# Editing an antibody Fv against a KOW domain-containing protein

The target was a KOW domain-containing protein from Thermoplasmata, possibly just one domain of it. All structures and binding outcomes here were predicted by computer, not measured.

Target sequence: MTEEIELTVGSKYVIRSLSTEKEVMVTSGTFIGYTFIGKDEGGICIEMDSSHGSMKGRVRIIPIPMILSIDIIEEKKKEKKEEATHYYS

Starting Fv: VH: QVQLVQSGAEVKKPGASVKVSCKASGYTFTDYSIHWVRQAPGQGLEWMGYIMPRVGMTSYHQNFKDRVTMTRDTSISTAYMELSRLRSDDTAVYYCARGNLDLKDLVKLDIWGQGTTVTVSS VL: DIVMSQSPSSLSASVGDRVTITCKSSQSLLFRALNKDILAWYQQKPGKSPKLLIYWADSLESGVPDRFSGSGSGTDFTLTISSLQPEDFATYYCQQSSQYSTFGQGTKLEIK

Predicted complex (target, then binder):
Amino acid sequence: MTEEIELTVGSKYVIRSLSTEKEVMVTSGTFIGYTFIGKDEGGICIEMDSSHGSMKGRVRIIPIPMILSIDIIEEKKKEKKEEATHYYS
Amino acid sequence: QVQLVQSGAEVKKPGASVKVSCKASGYTFTDYSIHWVRQAPGQGLEWMGYIMPRVGMTSYHQNFKDRVTMTRDTSISTAYMELSRLRSDDTAVYYCARGNLDLKDLVKLDIWGQGTTVTVSS
Amino acid sequence: DIVMSQSPSSLSASVGDRVTITCKSSQSLLFRALNKDILAWYQQKPGKSPKLLIYWADSLESGVPDRFSGSGSGTDFTLTISSLQPEDFATYYCQQSSQYSTFGQGTKLEIK
Repeated sequence: MTEEIELTVGSKYVIRSLSTEKEVMVTSGTFIGYTFIGKDEGGICIEMDSSHGSMKGRVRIIPIPMILSIDIIEEKKKEKKEEATHYYS
Repeated sequence: QVQLVQSGAEVKKPGASVKVSCKASGYTFTDYSIHWVRQAPGQGLEWMGYIMPRVGMTSYHQNFKDRVTMTRDTSISTAYMELSRLRSDDTAVYYCARGNLDLKDLVKLDIWGQGTTVTVSS
Repeated sequence: DIVMSQSPSSLSASVGDRVTITCKSSQSLLFRALNKDILAWYQQKPGKSPKLLIYWADSLESGVPDRFSGSGSGTDFTLTISSLQPEDFATYYCQQSSQYSTFGQGTKLEIK
């Protein structure tokens, strides 16, 4: 299931996604998180690397339904998540 | 322990600006988002926007888009919210809250600051 | 904006009661990638910060008592407290995060 493959913040990927022009868009960079982009859609946020020239360092948001493939370039180990602290009055 | 500690109460005149700080501790600051939520006296919660501290990317609610600036300083694990051109109806408690960037927890605001009271009066 | 409407605006109940609070959104909150709804529930006591109770509409946050539960899908959501305790006296908010984010107006729960 798609739920078993979760991108890791700080890891490097190459993402192939659909373009509105029937072209595959290739995005290379560091995954910086998921976001909601409206109309019940989610996206992945990629900080583009030097392969994108003048776009280096800019964030591209790729809608999850448009993703075709993900190449894992460098995977950072998943860190232990901090649990919420319960405070009550 | 995981916590967000905000700066102290502010009293401002209409037309001024206020900058509220939110210092994170007990977790990796750049692995989470920071949201800002305000609450006017006797009213409900109003979402203002968020920042992704790793890269400084922001998203603002349309009601605040031209008056709010959210920033951070990753060297001291601190987020900031600045609201300009203050009006009396900006009087509220301003909260910062930790948001999540992984898919499983994406909808959560799981850690909240204590709130900062901002009073705008002539 | 997606409007979030809570019902009722306030209610009084006794310790041990089953309490139901509803939340309706003006648009579907379904997140298709997970087939889950982008909805959370928060508790806020007077003078305190909100506390997360439920996320993804029906998932219980760690450390929250299991008398709290969430249900619903699409546009209609419910928070249930199965056996009301004295410490549950608070205001409850739903929150959508599908389009920016919006909170419901709140439901104040008072003890009779």

Binder residues carry H: or L: for the heavy or light chain, and target residues have no prefix. Numbering is sequential along each chain.

The starting design sat across the target strand running from I32 to I37. CDR-H3 lay against Y34 and F36, while several light-chain side chains also gathered around F36. CDR-H2 covered I32, C45 and V59, and its H:Y50 hydrogen-bonded to T35. Salt bridges joined H:D102 and H:D105 to K81, and L:R32 to D40. Each trial was made on the working design, the best one so far.

## 1. H:L103A

H:L103 in CDR-H3 rested against E6 and Y34 and made a backbone hydrogen bond to E6. Shortening it to alanine was predicted to destabilize the complex, so leucine stayed. No reliable pose emerged, but a methyl group was probably too small to cover the Y34 ring.

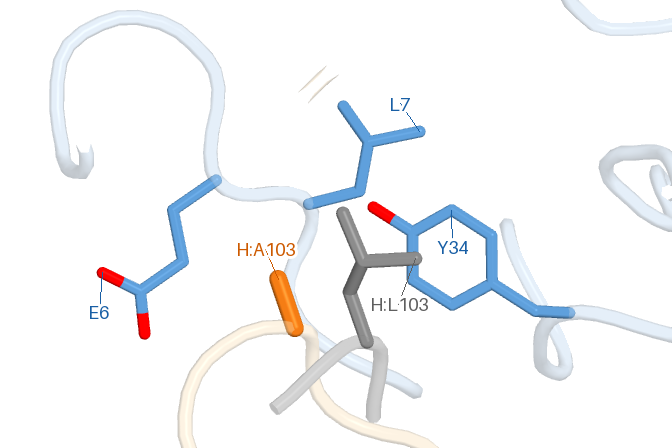
H:L103A near target E6, L7 and Y34, with the old side chain gray, the new one orange and target residues blue. These views use one predicted model apiece and draw its polar contacts as dashes; the description keeps to bonds found in a majority of the models.

## 2. H:N100P and H:D102T

Both CDR-H3 residues held K81, H:N100 by a hydrogen bond and H:D102 by a salt bridge, though the aspartate also lay near the negative E6. Predicted stability was essentially unchanged, and the pair was not kept.

Proline made no lasting contact, and threonine settled against E6. H:V2 and H:Y32 lost their packing, while salt bridges appeared from H:R54 to E47 and from L:R32 to E41. These gains and the relief of charge repulsion may have offset the losses.

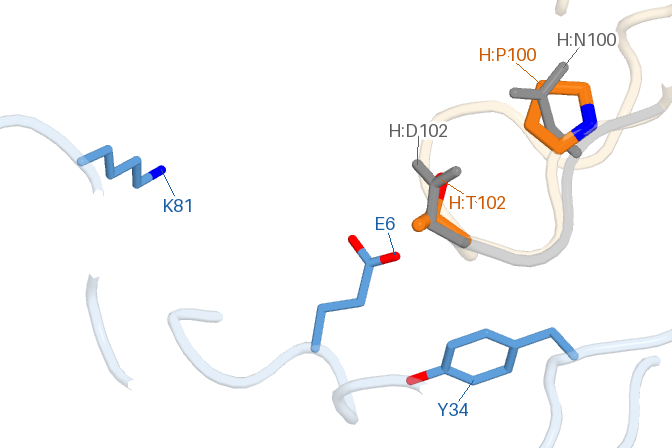
H:N100P and H:D102T with target E6, Y34 and K81.

## 3. L:I38S

L:I38 in CDR-L1 was one of the side chains surrounding F36. Serine was predicted to stabilize the complex and entered the working design.

It still touched F36. L:R32 gained a backbone-to-backbone hydrogen bond with D40, while L:S98 lost its bond to that residue and H:V107 eased away from F36. The smaller side chain may have let CDR-L1 settle better against the target loop.

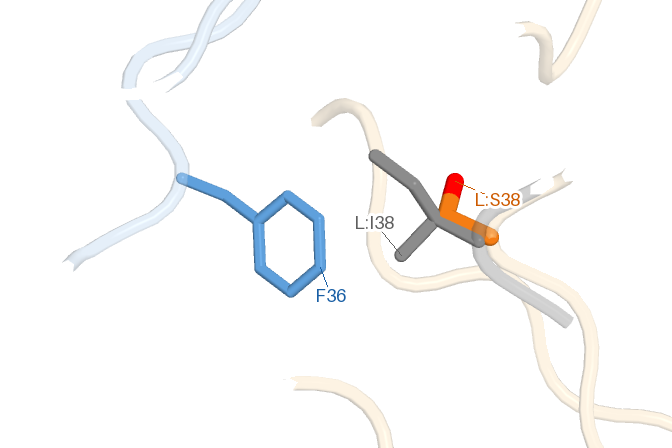
L:I38S beside target F36.

## 4. L:F31T

The ring of L:F31, also in CDR-L1, lay against F36, E41 and G42. With threonine, the prediction was a greatly destabilized complex, and the edit was dropped. The pose was too uncertain to read, though a short polar side chain presumably could not span the same surface.

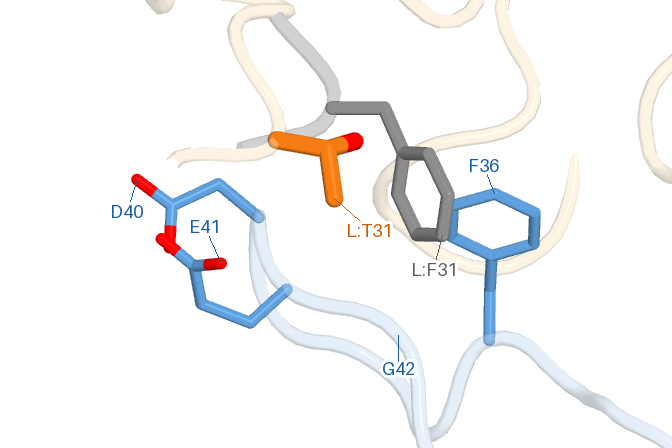
L:F31T with target F36, D40, E41 and G42.

## 5. H:R54F

H:R54 in CDR-H2 leaned on I32, close to the like charge of K76. Phenylalanine was predicted to destabilize the complex strongly, so arginine remained. There was no dependable structure to inspect. Any relief from repulsion may have been outweighed by placing a rigid ring where a flexible, water-friendly chain had fitted.

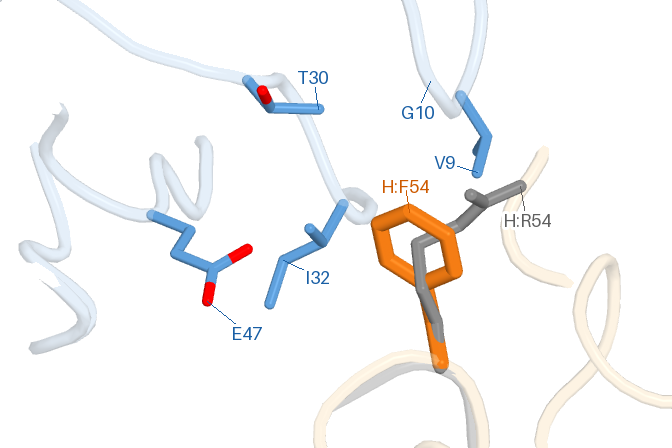
H:R54F among target V9, G10, T30, I32 and E47.

## 6. H:Y32D

H:Y32 in CDR-H1 packed against K81. The change to aspartate destabilized the modelled complex and was set aside. The new residue formed a salt bridge with K81, but H:D105 lost its own. The edit seems to have traded one ion pair for another while giving up the ring's packing.

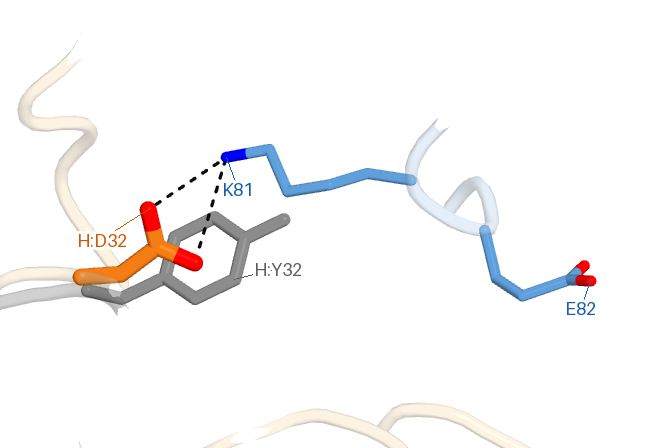
H:Y32D next to target K81 and E82.

## 7. H:L101V and H:D102W

In CDR-H3, H:L101 shared a backbone hydrogen bond with Y34, and H:D102 paired with K81 near E6. Together the edits were predicted to destabilize the complex severely, and neither was carried forward.

Valine kept the backbone bond and touched G33, while tryptophan spread over E6, T8, V9 and K78. However, K81 lost its contacts with H:Y32 and H:N100 as well as the salt bridge from position H:102. That loosening may have outweighed the added packing, although the two edits' effects could not be separated.

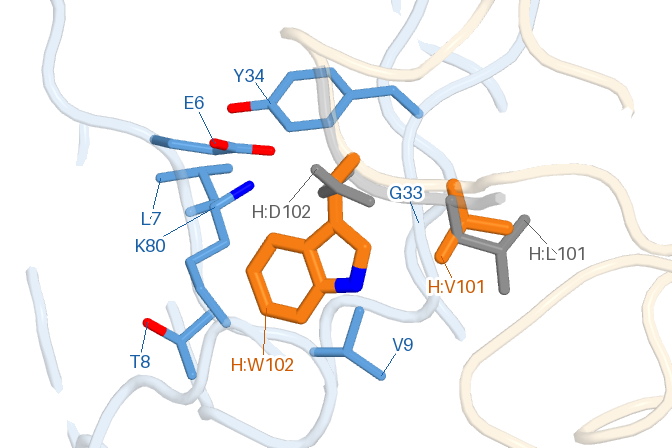
H:L101V and H:D102W with target residues including E6, T8, V9, G33 and Y34.

## 8. H:Y27H

H:Y27 in CDR-H1 rested on E82. Histidine was predicted neither to stabilize nor to destabilize the complex appreciably, and the working design kept tyrosine. The new ring found no steady partner, suggesting that this contact with E82 contributed little.

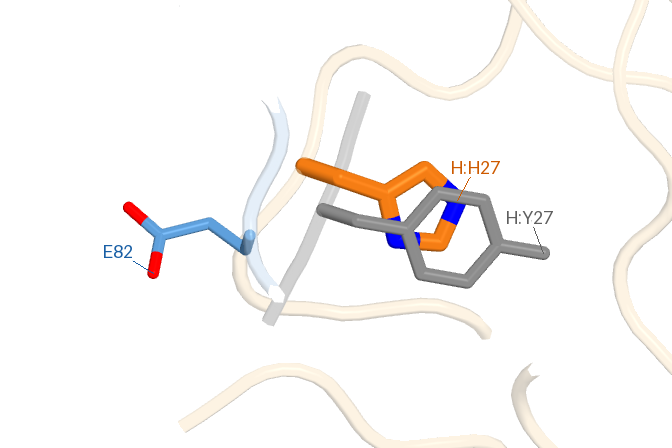
H:Y27H beside target E82.

## 9. H:V107W

In the working design, H:V107 of CDR-H3 only grazed F36. Tryptophan led to a predicted destabilization, so valine was retained.

The larger ring did pack against F36, and H:D31 gained a salt bridge with K76. Yet L:R32 lost its backbone bond and packing with D40, and H:Y32 left K81. Extra bulk beside F36 probably shifted the Fv away from those contacts.

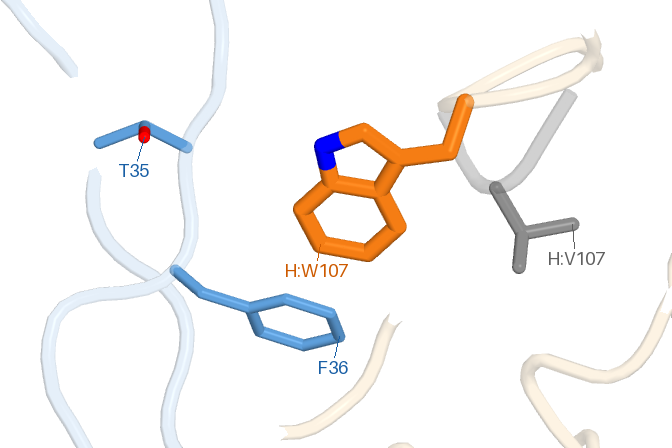
H:V107W near target T35 and F36.

## 10. H:M52Y

H:M52 in CDR-H2 sat against C45 on a target strand. Tyrosine was predicted to destabilize the complex greatly and was discarded. No trustworthy pose resulted, but flexible methionine may have fitted a space that could not take a broad, rigid ring.

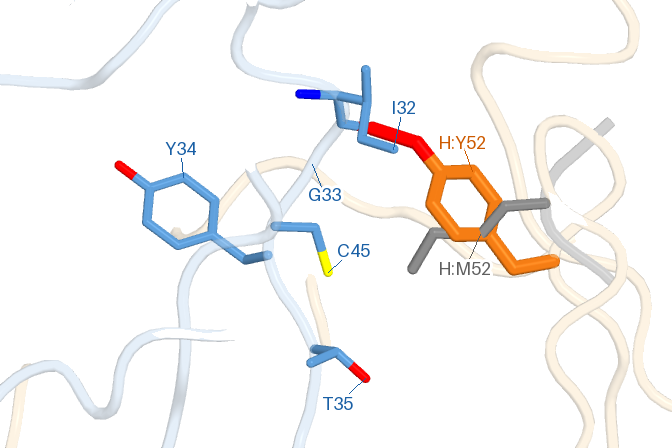
H:M52Y with target I32 through T35 and C45.

## 11. H:T28L and H:L101S

H:T28 in CDR-H1 lightly brushed E79 and E82, while H:L101 made its backbone bond with Y34. The computed complex was heavily destabilized, leaving the working design as it was. The binder could not be placed with confidence. Losing leucine's bulk may have unsettled CDR-H3, but a cost from H:T28L could not be excluded.

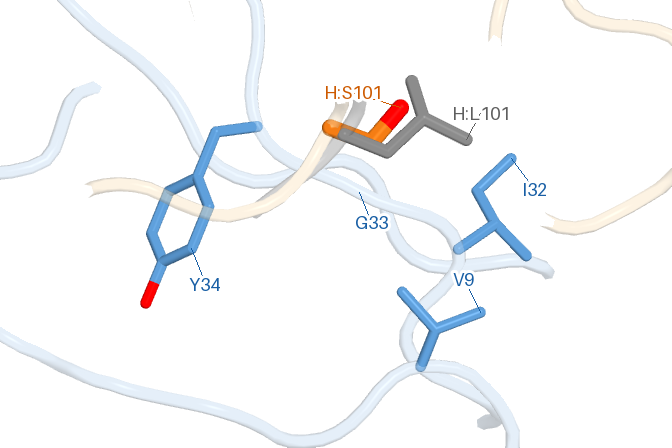
H:L101S near target V9, I32, G33 and Y34.

## 12. H:L106G

H:L106 in CDR-H3 lay along Y34, T35 and F36. A large destabilization was predicted for glycine, and leucine stayed. Although the new contacts could not be established, glycine likely both uncovered the strand and made the loop more flexible.

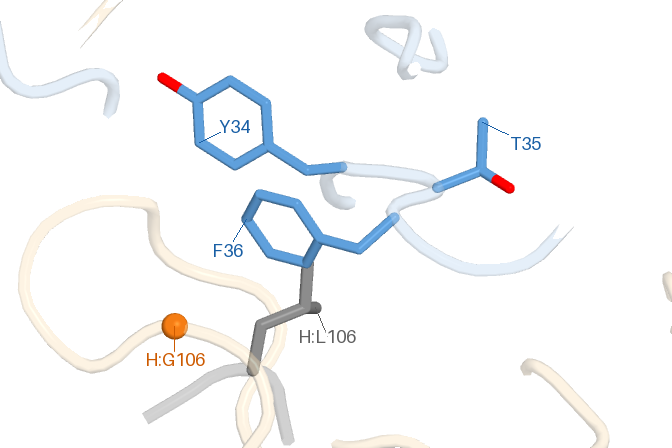
H:L106G alongside target Y34, T35 and F36.

## 13. H:V55F

H:V55 in CDR-H2 nestled among I32, E47 and V59. Phenylalanine was predicted to destabilize the complex sharply and was not adopted. No convincing pose was found. Crowding was a plausible cause, since valine already touched several neighbours.

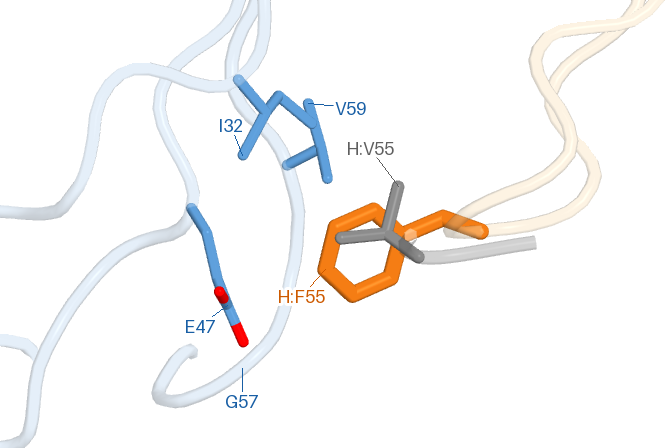
H:V55F among target I32, E47, G57 and V59.

## 14. L:S98G and L:Q99E

In CDR-L3 of the working design, L:S98 shared a backbone hydrogen bond with G38, while L:Q99 had no consistent contact. The pair was predicted to stabilize the complex greatly, and both edits joined the working design.

Glycine only skimmed F36, whereas glutamate packed against G38 and hydrogen-bonded to its backbone. Glycine's freedom may have let the loop present the carboxylate to a backbone amide, but neither edit was tested alone.

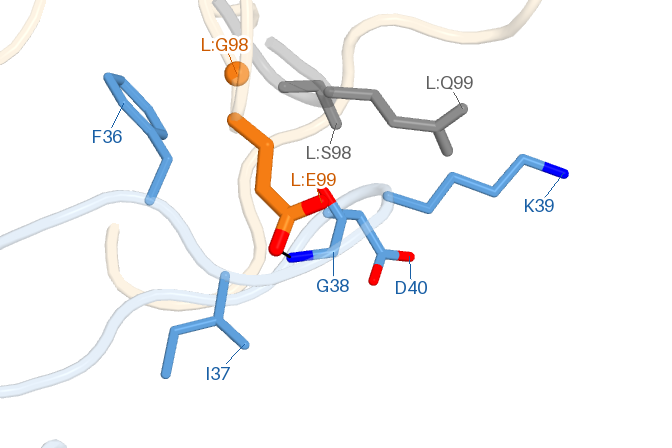
L:S98G and L:Q99E along target F36 through D40.

## 15. H:L101G and H:D102T

H:L101 still bonded to the Y34 backbone, and H:D102 still paired with K81 near E6. Replacing both was predicted to destabilize the complex strongly, so the edits were rejected.

Glycine made only faint contact with target V9, F31 and Y34, and threonine rested on E6. H:L103 reached I64 and L:F31 reached D40, but H:Y32 left K81, L:W56 left F36, and L:E99 lost its bond to G38. Since H:D102T had been tolerated in trial 2, glycine was the likelier cause, though that trial had a different partner edit and background.

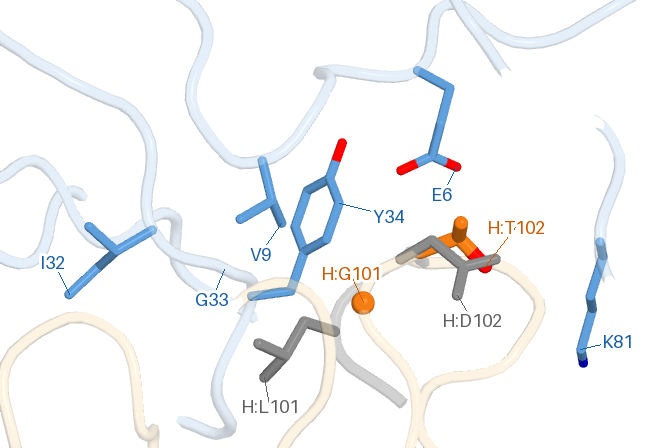
H:L101G and H:D102T with target residues including E6, V9, Y34 and K81.

## The final design

The best design carried L:I38S, L:S98G and L:Q99E on an unchanged heavy chain. It was predicted to form a far more stable complex than the starting Fv, and its interface was modelled with confidence.

Final Fv: VH: QVQLVQSGAEVKKPGASVKVSCKASGYTFTDYSIHWVRQAPGQGLEWMGYIMPRVGMTSYHQNFKDRVTMTRDTSISTAYMELSRLRSDDTAVYYCARGNLDLKDLVKLDIWGQGTTVTVSS VL: DIVMSQSPSSLSASVGDRVTITCKSSQSLLFRALNKDSLAWYQQKPGKSPKLLIYWADSLESGVPDRFSGSGSGTDFTLTISSLQPEDFATYYCQQSGEYSTFGQGTKLEIK

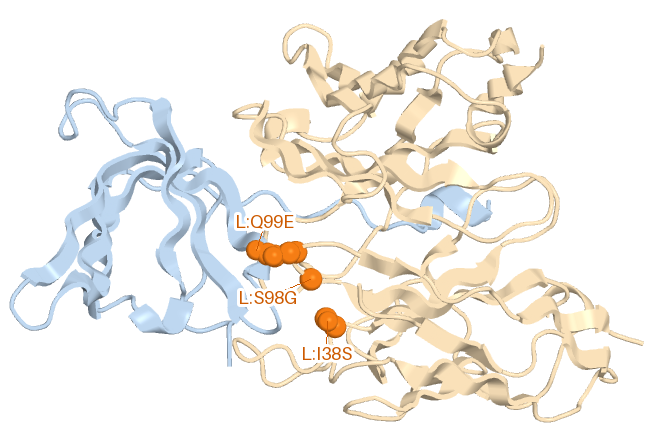
The whole final complex, with the target pale blue, the binder pale orange and the side chains changed by L:I38S, L:S98G and L:Q99E as orange spheres.

## What this target wants from a binder

The predictions favored hydrophobic cover over Y34 and F36, from leucines at H:103 and H:106 and an aromatic ring at L:31. Shrinking any of these was costly. Elsewhere around F36, smaller side chains were preferred: serine over isoleucine at L:38, and valine over tryptophan at H:107. Along G38 to D40, the favored designs made hydrogen bonds to the target backbone, through L:R32 and through L:E99 paired with L:G98.

Over I32, C45 and V59, the predictions favored flexible H:M52, long, charged H:R54 and compact H:V55, and each aromatic replacement tried there fared far worse. They also supported keeping a ring at H:32 and an acid at H:105 beside K81. Leucine remained the safest choice at H:101, although it was only ever changed alongside another residue.

On this modelled surface, the edits to avoid were those that stripped packing from the central strand, or added bulk or a salt bridge at the expense of existing contacts.